Antibody Fv variants against ribosomal protein uS17

Target, small ribosomal subunit protein uS17 from the Patescibacteria group: MKTFTGTVISLASQKTASVEVETSKIHPLYKKIVRRSKKFPCHLEDIKVNLGDKVLIQECRPVSKTKHFKVIEVIKQKEVRHS

Starting Fv: VH: EVQLVESGGGLVQPGGSLRLSCAASGFYFYPYNMNWVRQAPGKGLEWVGEIDSKEKGYTTHYAESVKGRFTISRDDSKNSLYLQMNSLKTEDTAVYYCARLPGRSVISSGKPVNDDPWGQGTTVTVSS VL: DIVMTQTPLSLSVTPGQPASISCKSSQSLLDSDGDNQLNWVLQKPGQSPQRLIYEASNRSSGVPDRFSGSGSGTDFTLKISRVEAEDVGVYYCMQLGDIITFGQGTKLEIK

Predicted starting complex, target first:
């Protein structure tokens, strides 16, 4: 099953988080990086998230017409600053 | 259950090389930064370095004491972290730990999880 | 590199008495989110290190409430309100504001 990391950008309900996933692709013709983002409505079951949390989402059986992903883990790592 | 298991330690002469491995299980490995930390006999903890996740480009960072001699790598398909140690010195003698640092994992499915898992360590002895 | 200075380096405590460990950093550990990038770690005899406190004052899961962390910026304190025999080991402060560095450690013993 597909998994992505993304950021919680809204909490529409107790059972749904909107998660923004950023991707980068190399344009096949111009060979330059193209950054994109996509918002996934994600189901919340037995997990609490806050706005701004970095999360791991996993593809699941559709919970609704638009919810094909669930949050499976909250990633609570801060980056170590370079010296 | 979250586990980190180090291996590959041993006795080596100064100037030699060793490769350490760390096998991860019980968590999704690929999105996390991973770290090596060492402890010389009777001494305190010393950070060795880190490797970032794939999304961050697998960027590595090292303590000044090991730059140019040690290389951290990872294989996400094998849930494994590696430390290649070259040009070893007697002061590199230590127990080497792999760790998922710094982090906090929230409780999932009603069970507590290890927020900062550490392995049990593997011993490297650099001696003539 | 950010230098971490712990005091005392050794502490002998009667069971039931309080203990206090100080950690000072050469630079502020307060990040742009307003969080102090300072953890407290305990290494019990014969064991791997384990985290007690993250972001200066938050207890990790399963850590008794007799442990408390305080401080901000450059001055941090770990307090144990009532020391128990199981608290013996070496306590490290650990900064995450730059590369990771540890204090020298404070060995806690029961007298």
């Amino acid at each position: 099953m597909k998994t992505f990391t993304g950021t919680v950008i809204s909490l529409a309900s107790q059972k749904t988080a909107s998660v923004e996933v950023e991707t980068s692709k190399i344009h096949p013709l111009y060979k330059k990086i193209v950054r994109r983002s996509k918002k996934f409505p994600c189901h919340l079951e037995d997990i609490k998230v806050n706005l701004g949390d970095k999360v791991l989402i996993q593809e699941c059986r559709p919970v609704s017409k638009t919810k094909h992903f669930k949050v499976i883990e909250v990633i609570k790592q801060k980056e170590v600053r370079h010296s | 259950e979250v586990q980190l298991v180090e291996s590959g330690g041993g006795l080596v002469q100064p100037g030699g090389s060793l490769r350490l491995s760390c096998a991860a299980s019980g968590f999704y490995f690929y999105p996390y930064n991973m770290n090596w930390v060492r402890q010389a006999p009777g001494k305190g903890l010393e950070w060795v370095g880190e490797i970032d996740s794939k999304e961050k480009g697998y960027t590595t960072h090292y303590a000044e004491s090991v730059k140019g001699r040690f290389t951290i790598s990872r294989d996400d398909s094998k849930n494994s972290l590696y430390l290649q140690m070259n040009s070893l010195k007697t002061e590199d003698t230590a127990v080497y730990y792999c760790a998922r640092l710094p982090g906090r994992s929230v409780i999932s499915s009603g069970k507590p999880v290890n927020d900062d898992p550490w392995g049990q360590g593997t011993t490297v002895t650099v001696s003539s | 590199d950010i230098v971490m200075t712990q005091t005392p380096l050794s502490l002998s405590v009667t069971p039931g008495q309080p203990a206090s460990i100080s950690c000072k950093s050469s630079q502020s550990l307060l990040d742009s989110d307003g969080d102090n990038q300072l953890n407290w770690v305990l290494q019990k005899p014969g064991q791997s290190p384990q985290r007690l406190i993250y972001e200066a004052s938050n207890r990790s899961s399963g850590v008794p409430d007799r442990f408390s962390g305080s401080g901000s910026g450059t001055d941090f304190t770990l307090k144990i309100s009532r020391v128990e025999a199981e608290d013996v080991g070496v306590y490290y402060c650990m900064q995450l504001g730059d590369i990771i560095t540890f204090g020298q450690g404070t060995k806690l013993e029961i007298k």

The site comprised target strand residues, including T3, T5, L56 and I72 to I75, and the charged tail from K76 to S83. Heavy-chain CDR-H1 covered the strands, while loops from both antibody chains lined the tail. Numbering is sequential along each chain.

All structures and outcomes here came from computation, and none reflects a measured affinity. Each mutant was made from and compared with the parent, meaning the best design at that point.

1. Heavy-chain L101D was predicted to be tolerated, and the parent was kept. The CDR-H3 leucine had made a backbone hydrogen bond to target Q77, whereas aspartate found no lasting partner. The pose shifted and other contacts with target K76 and Q77 disappeared, so the contacts did not explain the neutral result.

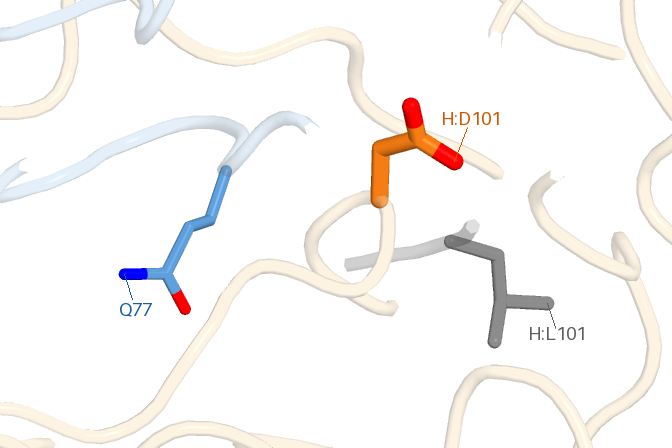
Heavy-chain L101D beside target Q77, with the old side chain gray, the new one orange and target residues blue. Only one of the repeated predictions is pictured each time, with dashes for its possible hydrogen bonds; the discussion ignores those that don't recur across predictions.

2. Heavy-chain Y30N with R104D gave a predicted loss. In CDR-H1, Y30 had hydrogen-bonded to target T3 and rested against T5 and L56. In CDR-H3, R104 had paired backbones with target K76. The mutant could not be placed reliably, and neither change could be singled out.

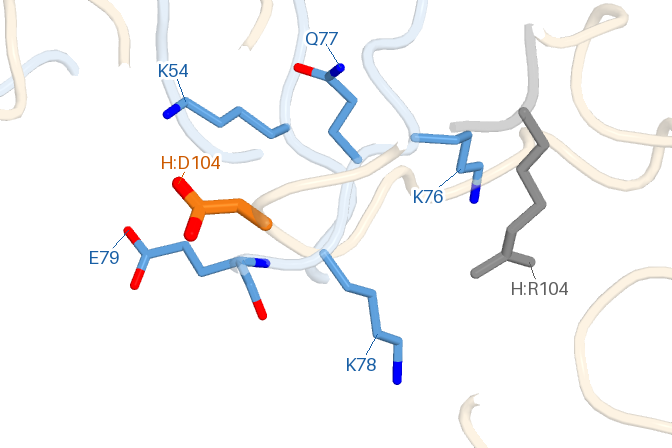
Heavy-chain R104D laid onto the parent's pose, with target K54 and K76 to E79.

3. Predicted affinity fell with heavy-chain P102E plus light-chain G97E. The CDR-H3 proline had lain against target K78 and V80, while the CDR-L3 glycine only grazed R81. Both positions became acidic, but no dependable structure emerged to show which mattered.

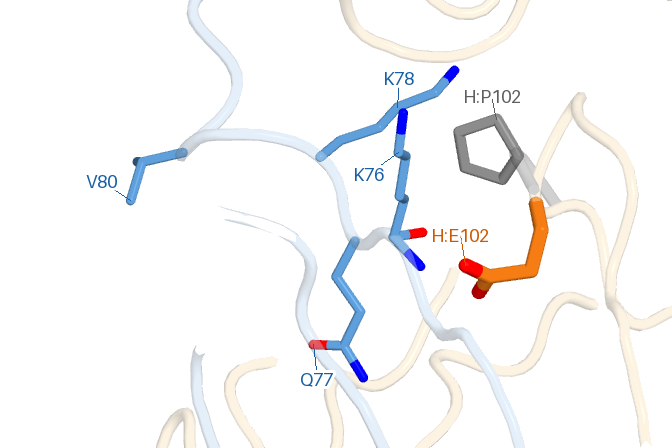
Heavy-chain P102E with target K76, Q77, K78 and V80.

4. Heavy-chain V106Y with light-chain D31T was predicted to be damaging. The changes enlarged a CDR-H3 side chain that had touched target V74 and removed a CDR-L1 charge paired with target K78. Crowding or lost attraction may have contributed, though the mutant's binding mode was uncertain.

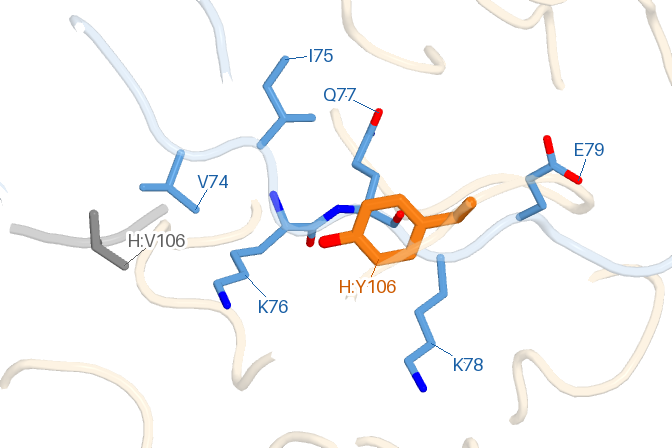
Heavy-chain V106Y laid onto the parent's pose, with target V74 to E79.

5. Light-chain D31W left predicted affinity about level and was not kept. The salt bridge to target K78 gave way to tryptophan packing against target R81. Aromatic rings sit well against arginine, so the new contact may have offset the lost one.

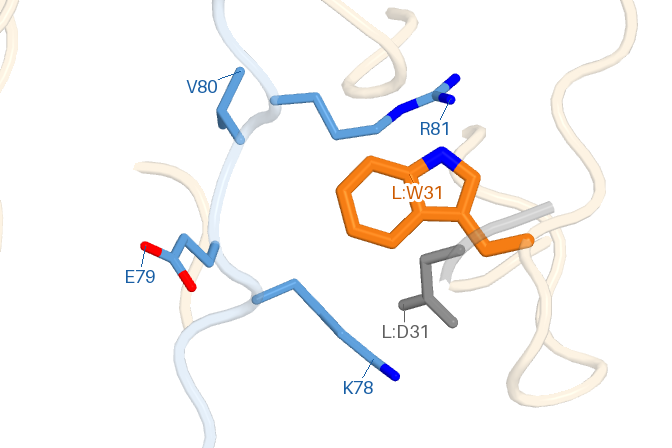
Light-chain D31W with target K78 to R81.

6. Light-chain G97E alone was predicted to be tolerated, and the parent stayed. Where glycine had only brushed target R81, glutamate formed a salt bridge and a backbone hydrogen bond, to no evident benefit. This suggested that heavy-chain P102E had been the liability in mutant 3.

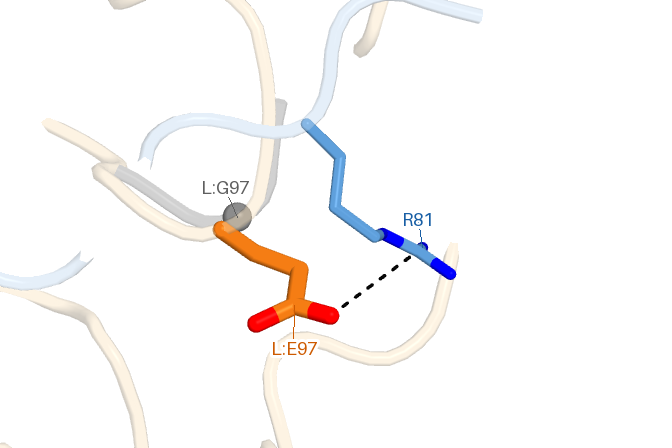
Light-chain G97E beside target R81, with the parent laid onto the mutant's pose.

7. Light-chain I99K produced a large predicted gain and became the parent. This CDR-L3 position kept its backbone hydrogen bond to target R81, and the lysine side chain added no contact. Elsewhere, heavy-chain W47 and E50 engaged target H82 and heavy-chain N33 settled against Q77, while some packing on target E73 and V80 was lost. The benefit was probably indirect, perhaps because removing the branched isoleucine let the tail seat differently.

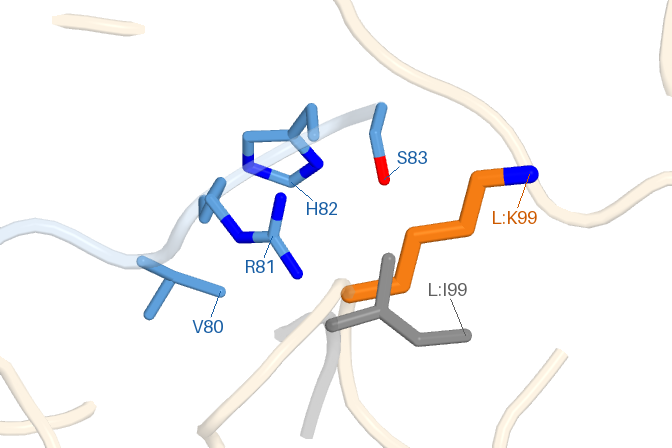
Light-chain I99K with target V80 to S83.

8. Heavy-chain R104Y with light-chain G97Y was predicted to be neutral and was set aside. Heavy-chain Y104 leaned on target K76 but lost the backbone bond to it. Light-chain Y97 turned a marginal contact with target R81 into packing and hydrogen bonds. As in mutant 6, closer engagement of R81 came without a net gain.

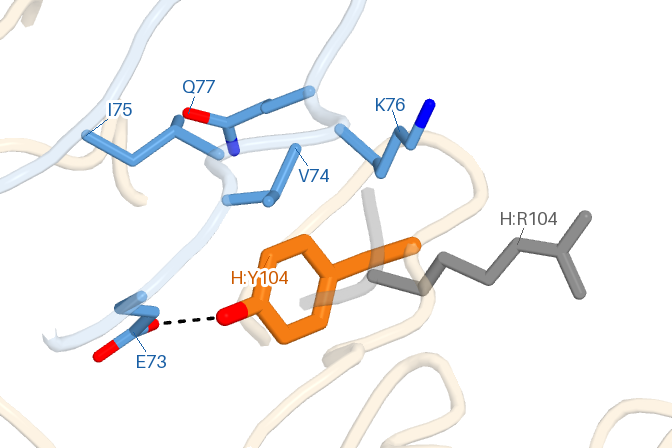
Heavy-chain R104Y with target E73 to Q77.

9. Predicted affinity fell sharply with heavy-chain E50L and G103R. In CDR-H2, leucine traded the glutamate's hydrogen bond to target H82 for contact with V80. In CDR-H3, arginine engaged target K76 and K78 where glycine had hardly reached the tail. That loop also gained backbone bonds to target I72 and V74, but heavy-chain W47 lost H82. A looser hold on the histidine was one possible cause, although the changes were not separated.

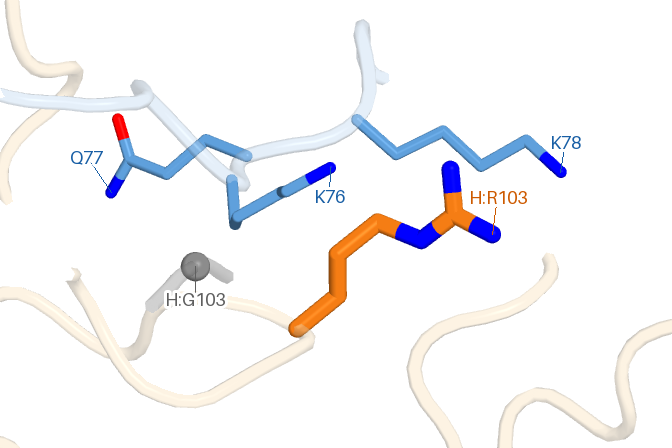
Heavy-chain G103R with target K76, Q77 and K78.

10. Heavy-chain P102E alone caused a large predicted loss. Proline had touched target V80, while glutamate lay against Q77 in a shifted pose. Heavy-chain Y32 and N33 both lost their contacts with that glutamine. A long, charged side chain here seemed to disturb the way CDR-H1 held the tail.

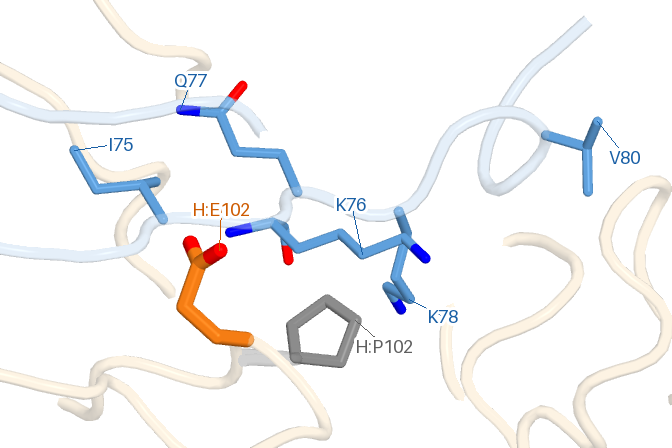
Heavy-chain P102E with target I75 to K78 and V80.

11. Heavy-chain S105F was predicted to be damaging. The CDR-H3 serine had sat against target E73 and hydrogen-bonded to it, whereas phenylalanine made no persistent contact. A small hydroxyl presumably suited that carboxylate better than a bulky nonpolar ring.

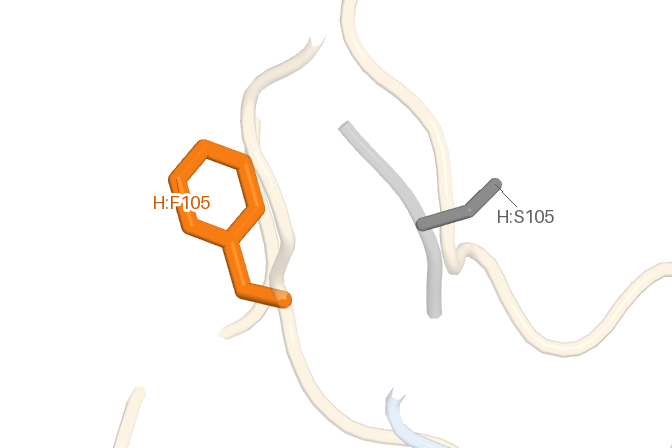
Heavy-chain S105F, with the parent laid onto the mutant's pose.

12. With heavy-chain Y32V, predicted affinity fell steeply. The CDR-H1 tyrosine had hydrogen-bonded to target E73 and packed against I75 and Q77. The mutant had no trustworthy placement, but valine probably lacked both the reach and the polar tip for that role.

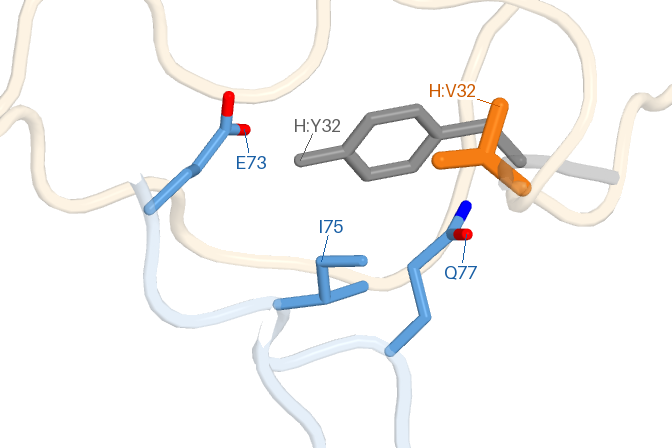
Heavy-chain Y32V with target E73, I75 and Q77.

13. Light-chain D98H led to a predicted loss. The CDR-L3 aspartate had formed a salt bridge with target R81 and hydrogen bonds with S83. Histidine merely lay along target R81 to S83, which apparently did not make up for those polar bonds.

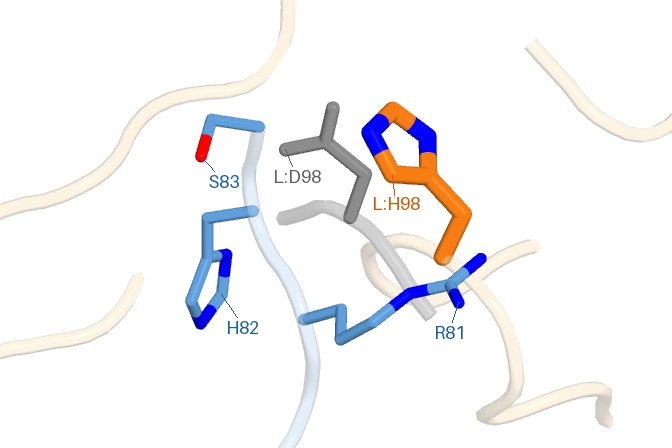
Light-chain D98H with target R81, H82 and S83.

14. Light-chain D33Y lowered predicted affinity. The CDR-L1 aspartate had paired with target K78, and tyrosine found no stable contact. Unlike the tryptophan in mutant 5, this ring offered nothing in exchange for the salt bridge, which may explain the difference.

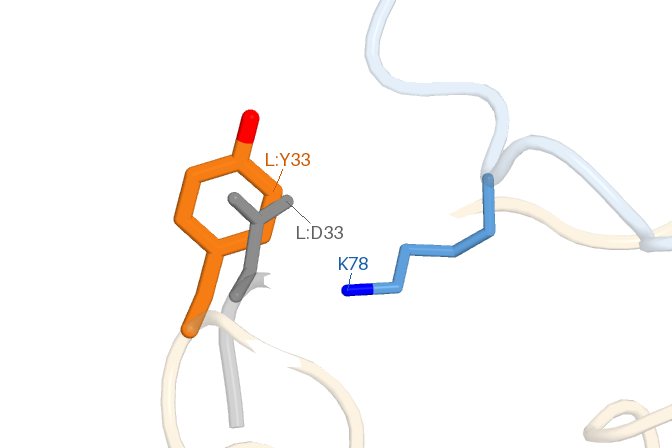
Light-chain D33Y with target K78.

15. Heavy-chain Y32H with light-chain D98Y was predicted to be severely damaging. Histidine preserved the hydrogen bond to target E73 but not the packing on I75 and Q77. The new tyrosine gave up the aspartate's bonds to target R81 and S83. The pose also moved, and the cost could not be divided between the changes.

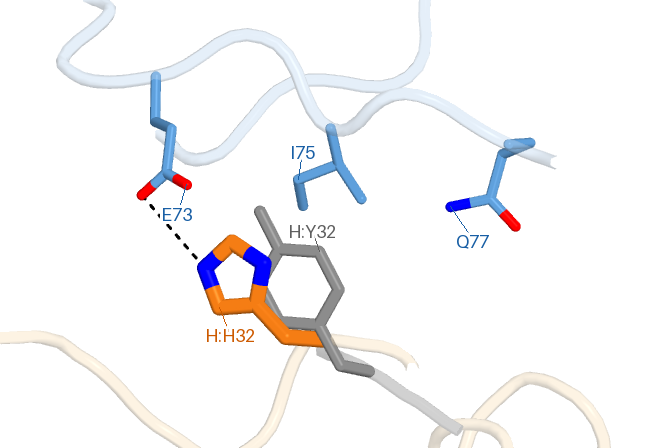
Heavy-chain Y32H with target E73, I75 and Q77.

16. Heavy-chain D52R with light-chain K99A was predicted to be advantageous, and both were carried forward. The CDR-H2 aspartate had lacked a steady partner. Arginine bonded to the backbone of target V80 and formed a salt bridge with E79, taking over from heavy-chain K56. Light-chain A99 retained the backbone bond to target R81, so that bond did not require lysine. Better charge matching near E79 was a plausible cause, though neither change was tested alone.

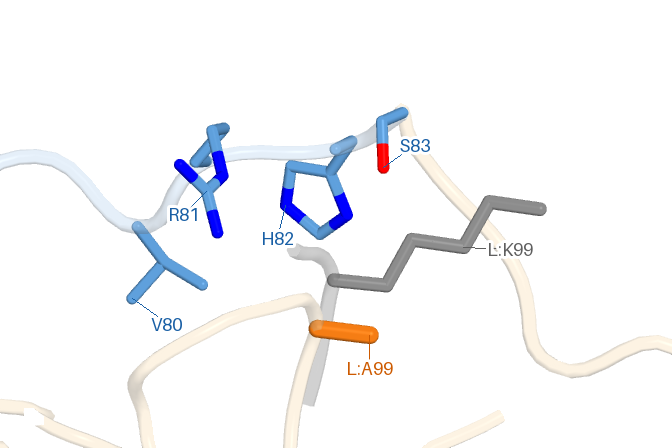
Light-chain K99A with target V80 to S83.

17. Predicted affinity rose with heavy-chain P102V, which became the parent. Like glutamate in mutant 10, valine contacted target Q77 instead of V80, but this time heavy-chain N33 kept its hold on Q77. Heavy-chain E50 and R52 also gained packing against target H82 and E79, respectively. The position appeared to suit a compact nonpolar residue.

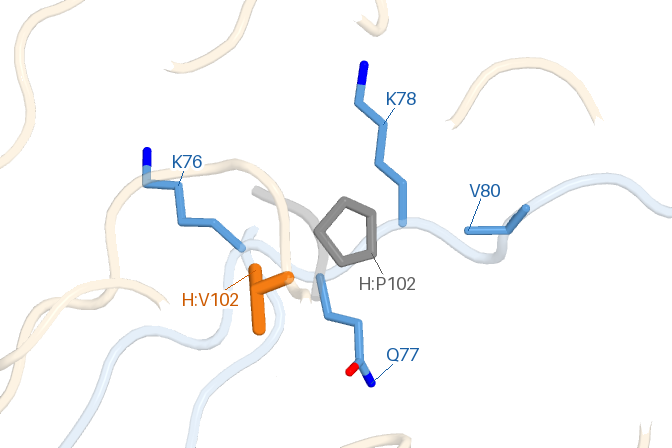
Heavy-chain P102V with target K76, Q77, K78 and V80.

18. Heavy-chain Y28T with Y30F brought a predicted loss. Threonine still touched target L56 but lost the contact with I72 and the hydrogen bond to Q58. Phenylalanine stayed against target T5 and L56 but, lacking a hydroxyl, made no hydrogen bonds to T3 or F4. Either change could have loosened CDR-H1 on the strands.

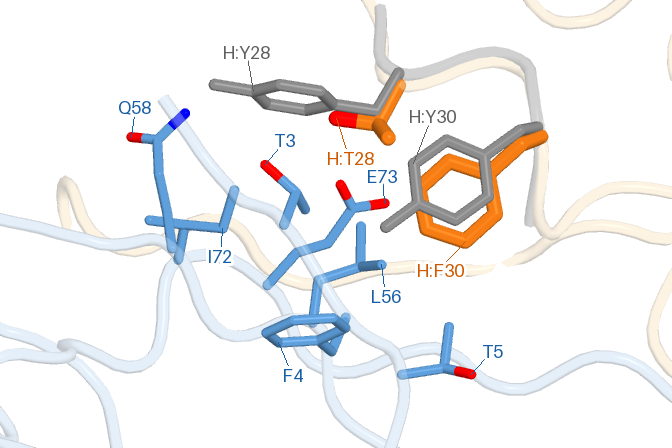
Heavy-chain Y28T and Y30F with target T3 to T5, L56, Q58, I72 and E73.

The best design overall was mutant 17: VH: EVQLVESGGGLVQPGGSLRLSCAASGFYFYPYNMNWVRQAPGKGLEWVGEIRSKEKGYTTHYAESVKGRFTISRDDSKNSLYLQMNSLKTEDTAVYYCARLVGRSVISSGKPVNDDPWGQGTTVTVSS VL: DIVMTQTPLSLSVTPGQPASISCKSSQSLLDSDGDNQLNWVLQKPGQSPQRLIYEASNRSSGVPDRFSGSGSGTDFTLKISRVEAEDVGVYYCMQLGDAITFGQGTKLEIK

It differed from the start by heavy-chain D52R and P102V and light-chain I99A. Its predicted gain over the start was large, and its interface was modelled with confidence.

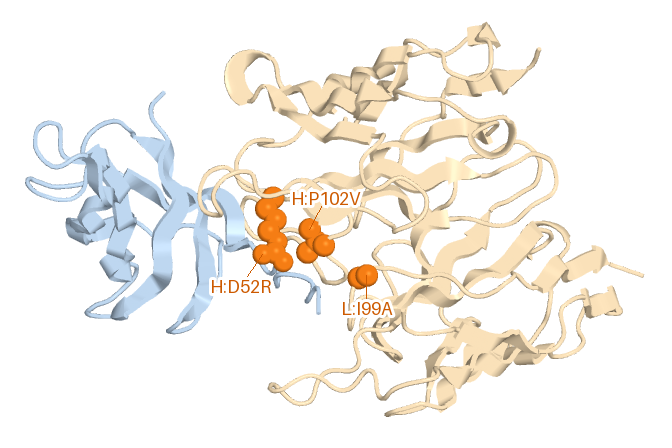
The final complex, with the target pale blue, the binder pale orange and side chains that differ from the start as orange spheres.

On the target's strands, the predictions favored tyrosines at heavy-chain 28, 30 and 32, combining ring packing with hydrogen bonds to target Q58, T3 and E73, respectively. They also preferred a small polar residue at heavy-chain 105. Along the tail, they favored complementary polar groups: heavy-chain R52 at target E79, heavy-chain E50 at H82, light-chain D33 at K78 and light-chain D98 at S83. The evidence for heavy-chain 28, 30, 50 and 52 came only from paired changes. Heavy-chain 102 did best with valine, while light-chain 99 bonded through its backbone and the better designs carried lysine or alanine there in place of isoleucine.

The predictions argued against glutamate at heavy-chain 102, a smaller residue at heavy-chain 32, and rings in place of the polar side chains at heavy-chain 105 or light-chain 33 and 98. Extra contacts with target R81 did not by themselves bring a predicted gain.